# Editing an antibody Fv against an ester cyclase

Our target was an ester cyclase from the Terrabacteria group: MSTDDNKRVVSEFVRRCQDQHDLGFADEVFHPRFVNHYRPEGRVIPSGERPASGFQAFYGQLLRAFPDARMEIDEQIAEGDLVSTRKTLRGTHRGELWGLAPTGNTVEFEFIDIFRVADGMLIEHWTSMDLGALKSQLQTPRP

Our starting Fv, numbered sequentially along each chain, was: VH: QVQLQESGPGLVKPSETLSLTCTVSGFSSDGITWHWVRQAPGKGLEWLGVIYKAGGTDYNTPFTSRLTISVDTSKNQFSLKLSSVTAADTAVYYCARGRSSAIQHWGQGTLVTVSS VL: EIVLTQSPDFQSVTPKEKVTITCRASQSVIIFLHWYQQKPDQSPKLLIKHVNTLESGIPSRFSGSGSGTDFTLTINSLEAEDAATYYCQQSFGSSWTFGQGTKLEIK

Co-folded model of the target and the binder:
């Protein structure tokens, strides 16, 4: 598949799942052999019978904390079978997140991740999240 | 067992707004998309748009200025408003429910005629 | 806008024959191509999702193949009840489209 097609698969995943909250779409685009190299501290990833179940559990937790979350792609590059995406989640902290009670603060939380694409599906994932900025935004008293 | 039923006026005057409601019954917990599709007499299927669980919408390009799809979760209903109709908007209108990418469950369809 | 062009528009077929219907997309739709059946005076019915995955309850004589821009629906050993119009549909991006349809009649 072309690098343009690989970008389109990843951007559709972001749009449908992360921006539109259609988490069921992940079951259609995660490869049967999908592997996620990310494991957030303290998060229990369910023993997944389905390739997408770990993502659905993790992002579902984010959606409970930020029910108005929107995800915007800021930049996307691709080479070979890899796609790198820089994206920003924006929302309001209205639910518990990792032991922190809702603050009512707005957040702007950046991800940079890499997906490998095979057979038109997402087969591997790496991510880096700006957790420091997120914690600072949630702990800062509002003016 | 998901069931969908379209309701609304069968006759709409030119330049007015076509308004339909879809009532949904049956259990659903996963990846839900709500669609409107129409079919002019003797013609093929035309996708109008979708509303996602989060409330976002995608509309077929020719309809972006005239179409509004909305959902009322308290009534298990979603609706279609198509403004400034002409005779070209005469069609059978289907509401439908998808599991993300494919449109799995369809209503019976309702004919809407645009005529003076 | 991604245009889907089906071939043929119409075909008269004999029961037990193998039938193929093609769908060509103006741009790659990757794996986001689906097939529907519509019998006269009925609502459309999903047959196949994501190119080749049969929907629950659909007979195994139906199969799909292809990728990218070129796709095929195959009906092995056609049954009389398969007289219908068949549509391909793509769901890639924000503006989904159907093919123009292929009508099958049983001779």
């Amino acid at each position: 598949m072309s690098t343009d097609d690989n970008k389109r698969v990843v951007s559709e995943f972001v749009r449908r799942c992360q921006d539109q909250h259609d988490l069921g779409f992940a079951d259609e685009v995660f490869h049967p052999r999908f592997v996620n190299h990310y494991r957030p501290e303290g998060r229990v990833i369910p023993s997944g019978e389905r390739p997408a179940s770990g993502f659905q559990a993790f992002y579902g937790q984010l959606l409970r904390a930020f029910p108005d979350a929107r995800m915007e792609i800021d930049e996307q590059i691709a080479e070979g079978d890899l796609v790198s995406t820089r994206k920003t989640l924006r929302g309001t902290h209205r639910g518990e997140l990792w032991g922190l009670a809702p603050t009512g603060n707005t957040v702007e939380f950046e991800f940079i991740d890499i997906f490998r694409v095979a057979d038109g599906m997402l087969i591997e994932h790496w991510t880096s999240m700006d957790l420091g900025a997120l914690k600072s935004q949630l702990q800062t008293p509002r003016p | 067992q998901v069931q969908l039923q379209e309701s609304g006026p069968g006759l709409v005057k030119p330049s007015e707004t076509l308004s339909l409601t879809c009532t949904v019954s049956g259990f659903s917990s996963d990846g839900i998309t709500w669609h409107w599709v129409r079919q002019a007499p003797g013609k093929g299927l035309e996708w109008l748009g979708v509303i996602y669980k989060a409330g976002g919408t995608d509309y077929n390009t020719p309809f972006t200025s005239r179409l509004t799809i909305s959902v009322d979760t308290s009534k298990n209903q979603f609706s279609l408003k198509l403004s400034s109709v002409t005779a070209a908007d005469t069609a059978v209108y289907y509401c439908a429910r998808g599991r993300s990418s494919a449109i799995q469950h369809w209503g019976q369809g309702t004919l809407v005629t645009v005529s003076s | 806008e991604i245009v889907l062009t089906q071939s043929p528009d119409f075909q008269s077929v004999t029961p037990k024959e193998k039938v193929t219907i093609t769908c060509r997309a103006s741009q790659s739709v990757i794996i986001f191509l689906h097939w529907y059946q519509q019998k006269p005076d009925q609502s459309p019915k999903l047959l196949i999702k994501h190119v080749n995955t049969l929907e629950s309850g659909i007979p195994s004589r139906f199969s799909g193949s292809g990728s990218g821009t070129d796709f095929t629906l195959t009906i092995n050993s056609l049954e009389a009840e398969d007289a219908a119009t068949y549509y391909c549909q793509q769901s890639f991006g924000s503006s989904w489209t159907f093919g123009q349809g292929t009508k099958l009649e049983i001779k």

All structures and binding effects here were computed, not measured, and could be mistaken.

## VH G31R/T33I/Y52G

We began with three VH edits. Tyr52 had packed against target Arg16 and Gln20, while Gly31 and Thr33 only grazed the surface. The predicted affinity of G31R/T33I/Y52G trailed far behind that of the starting design. No reliable pose emerged, so the lost ring was only a suspect.

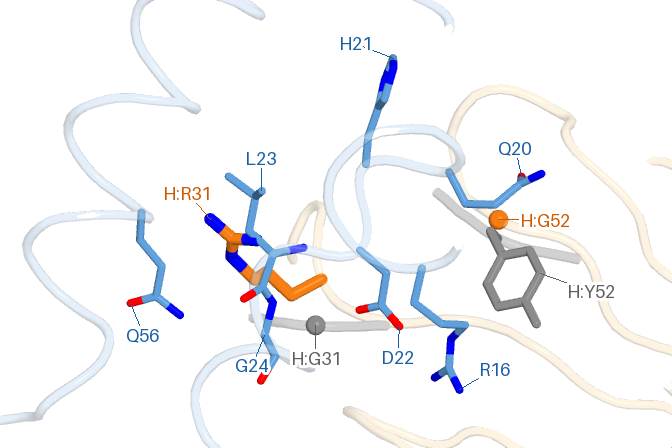
VH G31R and Y52G laid onto the earlier pose, with old side chains gray, new ones orange, and target residues, including Arg16, Gln20 and Asp22, blue. In every panel, a dashed line is a polar contact in that particular model; only those that persist from model to model count as bonds in the text.

## VH Y52F

What about removing only the hydroxyl from that ring? The computed outlook for Y52F was neutral, and we kept tyrosine. Phenylalanine still lay against target Arg16 and Gln20, and also met Asp22, suggesting that the hydroxyl was dispensable.

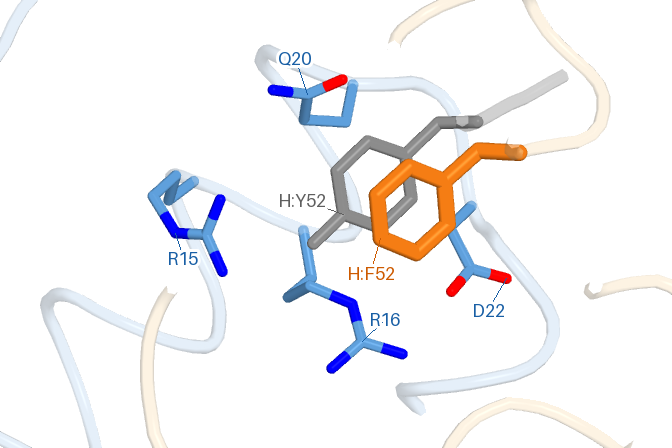
VH Y52F beside target Arg16, Gln20 and Asp22.

## VH Y52R/A54S and VL I30A

Along with VH Tyr52, this candidate replaced VH Ala54, which touched target Gln20 and His21, and VL Ile30, which touched target Met1, Asp5, Val9 and Gly120. Introducing these edits sharply decreased predicted affinity. Packing may have suffered on both chains, but we had no trustworthy pose to check.

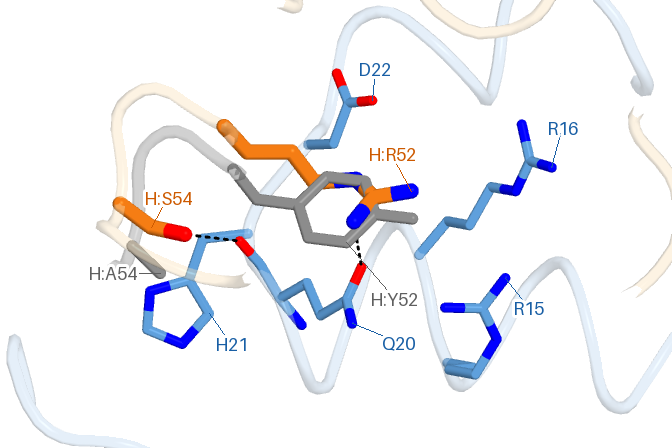
VH Y52R and A54S near target Arg16, Gln20 and His21.

## VH Y52W/R99Y/S101K

Here VH Tyr52 grew into tryptophan. VH Arg99 had brushed target Glu28, and VH Ser101 had hydrogen-bonded to it. The modelled outcome of Y52W/R99Y/S101K was a greatly destabilized complex, without a dependable pose. Keeping an aromatic residue at VH 52 was not enough in this company.

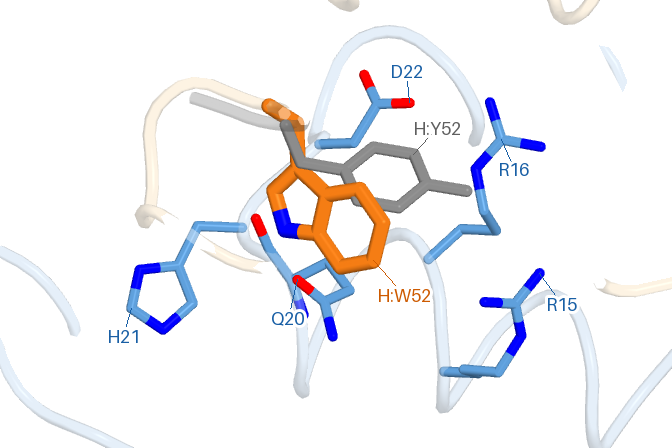
VH Y52W laid onto the earlier pose, near target Arg16, Gln20 and Asp22.

## VL S28I/S91Y/W96S

Over on VL, Ser28 had hydrogen-bonded to target Asp5 and Arg8, while Ser91 and Trp96 both skimmed target Arg16. The S28I/S91Y/W96S change hurt predicted binding. VL Tyr91 packed against target Arg16, but VL Ile28 made neither hydrogen bond and VL Ser96 had no lasting contact. Those losses, with disturbed packing nearby, probably outweighed the gain.

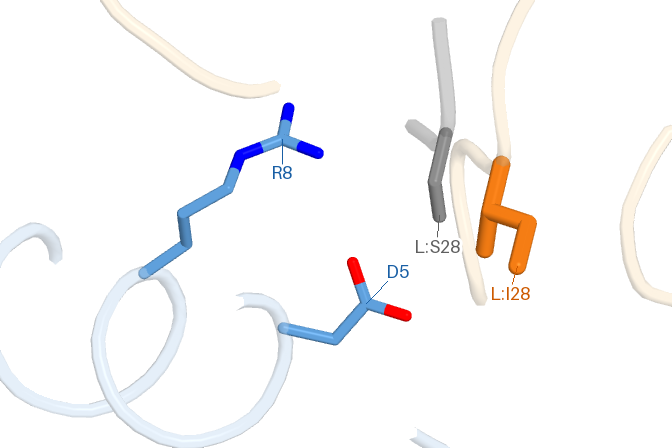
VL S28I beside target Asp5 and Arg8.

## VH W34F/G56N/S100T

VH Trp34 had no regular target partner, and the VH Gly56 backbone bonded to target Gln20. VH Ser100 hydrogen-bonded to target Arg16 and Glu28 and touched Phe25. By the model's reckoning, this candidate bound about as well as the best design so far, which we kept. Thr100 preserved serine's bonds and added packing, while Asn56 lost glycine's bond, so small effects may have cancelled.

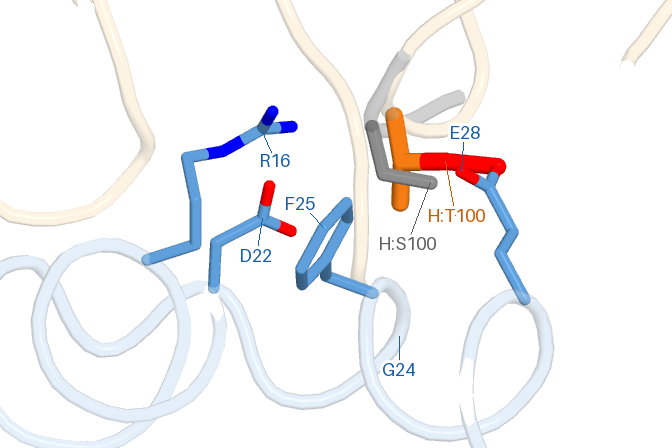
VH S100T among target Arg16, Gly24, Phe25 and Glu28.

## VH S100M

Next, VH Ser100 alone was replaced, removing the hydroxyl that bonded to target Glu28. The predicted affinity conferred by S100M roughly equalled that of the best design so far, and serine stayed. Methionine traded the hydrogen bonds for packing against target Asp27 and Glu28, suggesting that those bonds were replaceable.

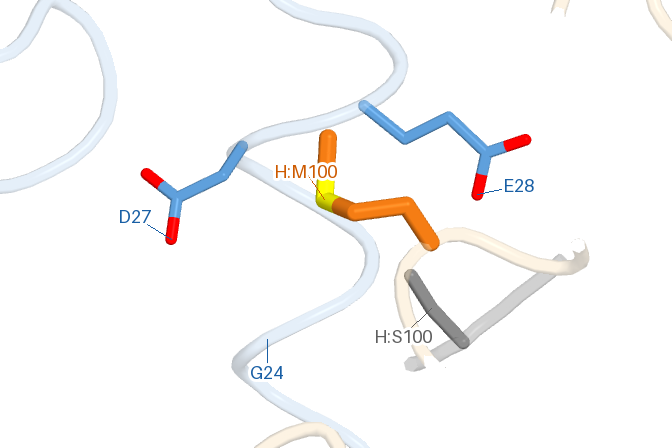
VH S100M near target Asp27 and Glu28, with the old binder laid onto the new pose.

## VL F32W/F92Q/G93N

VL Phe32 had rested on target Phe25 and Val29, and VL Phe92 on target Arg8 and Glu12. The VL Gly93 backbone bonded to target Glu12 and Arg15. The computed outlook for F32W/F92Q/G93N was strongly negative. Crowding or lost packing seemed plausible, but no credible pose was available to explain the result.

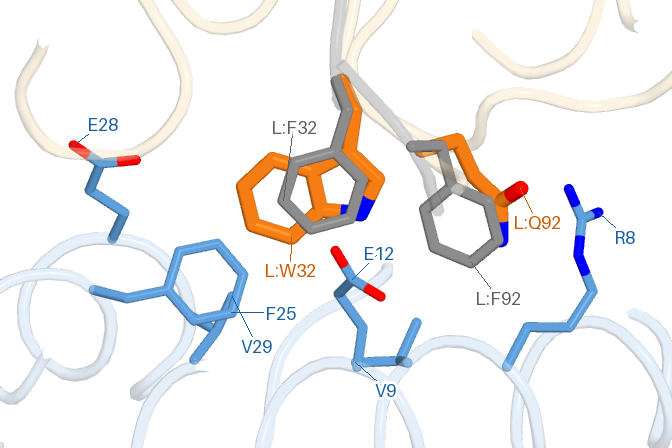
VL F32W and F92Q laid onto the earlier pose, near target Arg8, Glu12, Phe25 and Val29.

## VH A54S/G56N and VL I30F

This candidate revisited VH Ala54 and Gly56, both against target Gln20, and VL Ile30, on the helix bearing target Asp5 and Val9. Introducing these edits greatly increased predicted affinity, and we carried all three forward.

Ser54 and Asn56 both hydrogen-bonded to the backbone of target Gln20, and VH Thr57 and Asp58 gained bonds to that residue. Phe30 spread across target Asp5, Arg8 and Val9, while VL Gln27 bonded to Arg8. Small polar groups plausibly suited the exposed loop, and a broad ring the helix. Both VH edits had appeared before in candidates that brought no gain, and no single edit could take the credit.

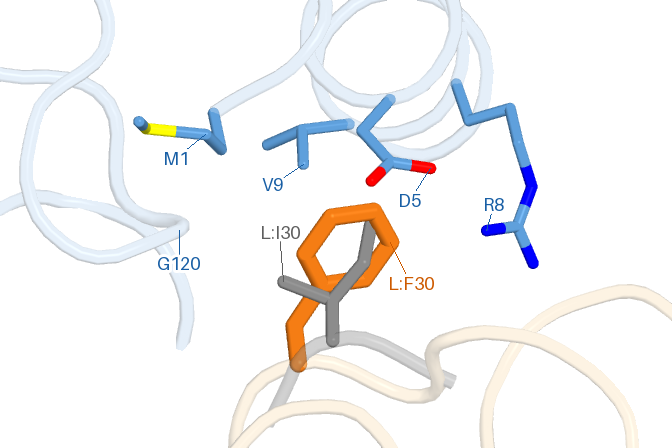
VL I30F beside target Asp5, Arg8 and Val9.

## VH S100K and VL G93A/W96E

VH Ser100 now hydrogen-bonded to target Arg16, Asp22 and Phe25. VL Gly93 still held target Glu12 and Arg15, and VL Trp96 grazed Arg16. The modelled outcome was a much less stable complex, with no convincing pose. Glycine may have been needed for the close backbone approach at VL 93, though it was never edited alone.

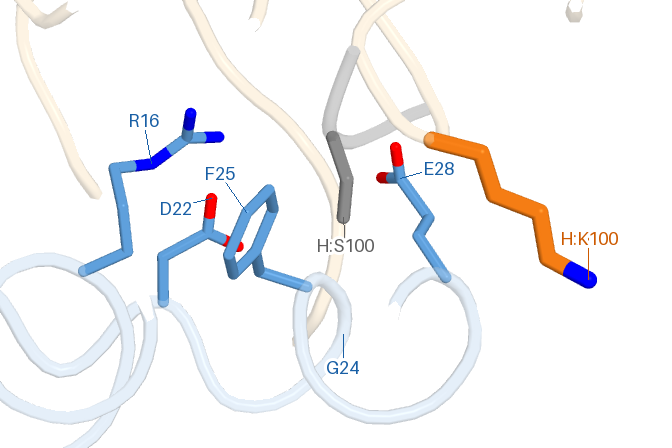
VH S100K near target Arg16, Asp22 and Phe25.

## VL I31K

VL Ile31 had made only glancing contact with target Glu28 and Met121. The I31K change helped predicted binding, and we carried it forward. Lysine hydrogen-bonded to the Glu28 backbone, which isoleucine's side chain could not do, and its positive charge probably suited that acidic neighbourhood.

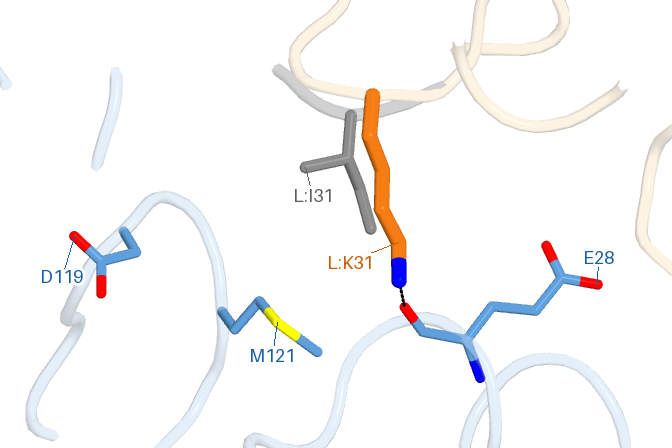
VL I31K near target Glu28, Asp119 and Met121.

## VH Y52P/S100R and VL S94G

By now VH Tyr52 packed against target Arg16, Gln20 and Asp22, while VH Ser100 and VL Ser94 merely brushed target Glu28 and Arg15, respectively. By the model's reckoning, this candidate was a weaker binder than the best design so far. Arg100 leaned on target Glu28, but Pro52 lost tyrosine's contacts, and backbone bonds from VH Thr57 and Ser101 disappeared. The missing aromatic ring was again a likely contributor.

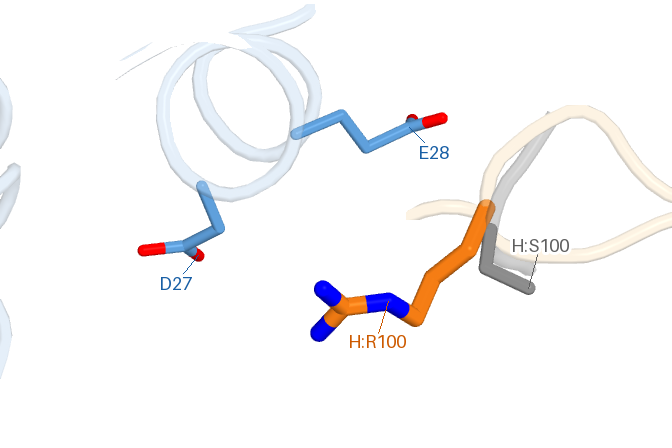
VH S100R beside target Asp27 and Glu28.

## VH D30E

VH Asp30 had no persistent contact with the target. The predicted affinity conferred by D30E about matched that of the best design so far, so aspartate stayed. Glutamate found no partner either, presumably lying too far away.

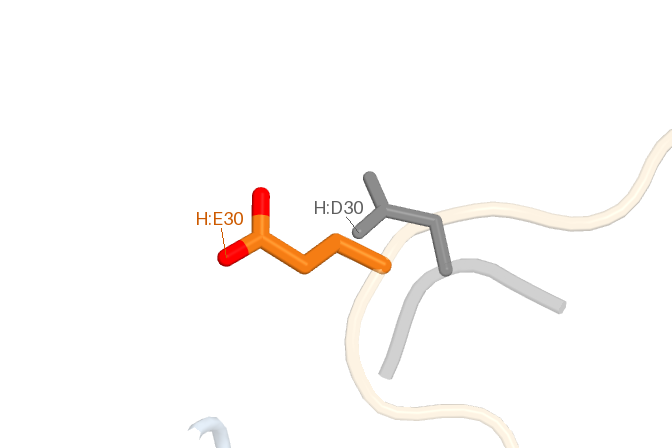
VH D30E, with no target residue close enough to draw.

## VH K53Y

VH Lys53 sat between two contacting residues without engaging the target itself. The computed outlook for K53Y was neutral, and we kept lysine. Tyrosine also made no sustained contact, which probably explained the indifference.

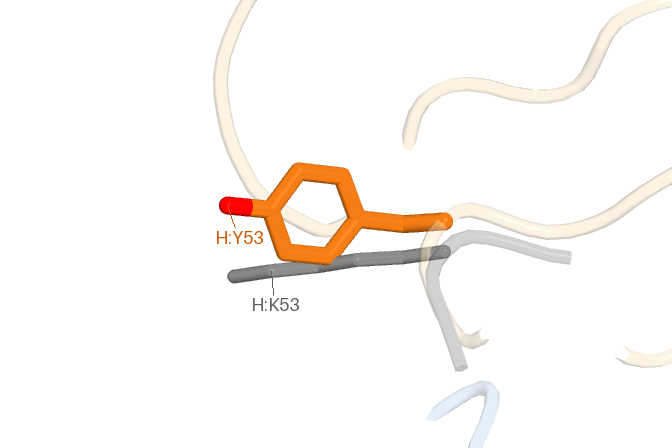
VH K53Y, with no target residue within drawing range.

## The design with VH A54S/G56N and VL I30F/I31K

The overall best carried these four edits, had a confidently modelled interface, and was predicted to bind far better than the start: VH: QVQLQESGPGLVKPSETLSLTCTVSGFSSDGITWHWVRQAPGKGLEWLGVIYKSGNTDYNTPFTSRLTISVDTSKNQFSLKLSSVTAADTAVYYCARGRSSAIQHWGQGTLVTVSS VL: EIVLTQSPDFQSVTPKEKVTITCRASQSVFKFLHWYQQKPDQSPKLLIKHVNTLESGIPSRFSGSGSGTDFTLTINSLEAEDAATYYCQQSFGSSWTFGQGTKLEIK

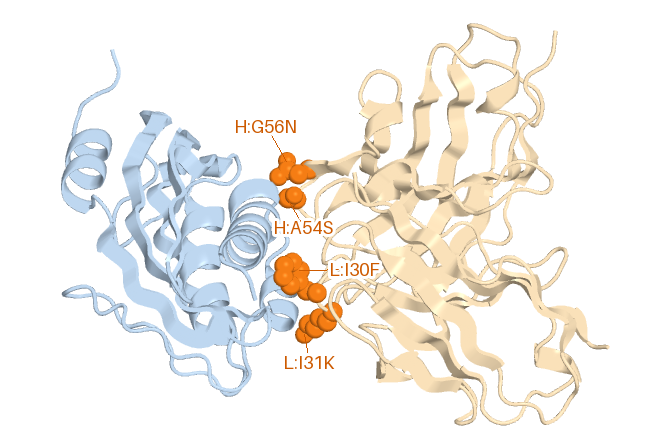
The whole final complex, with the target pale blue, the binder pale orange, and the VH A54S/G56N and VL I30F/I31K side chains as orange spheres.

So what did this target want? Around its Gln20, the predictions favored a tyrosine or phenylalanine ring at VH 52 and small hydrogen-bonding side chains at VH 54 and 56. VH Thr57 and Asp58 completed that network, with Asp58 also forming a salt bridge to target Arg15.

Along the target's helices, they favored phenylalanines at VL 30, 32 and 92, supported by hydrogen bonds from VL Gln27, Ser28 and Gly93. Around target Glu28, they favored polar partners: VH Ser101, VL His50 and VL Lys31, the only edit to improve predicted binding on its own.

The single edits at VH 30, 53 and 100 offered no predicted gain. The combinations to avoid were those that removed the six-membered side-chain ring of tyrosine or phenylalanine at VH 52, including by swapping in tryptophan, or that replaced VL Ser28, VL Gly93 or VH Ser101. Each of those warnings rested on several edits made together.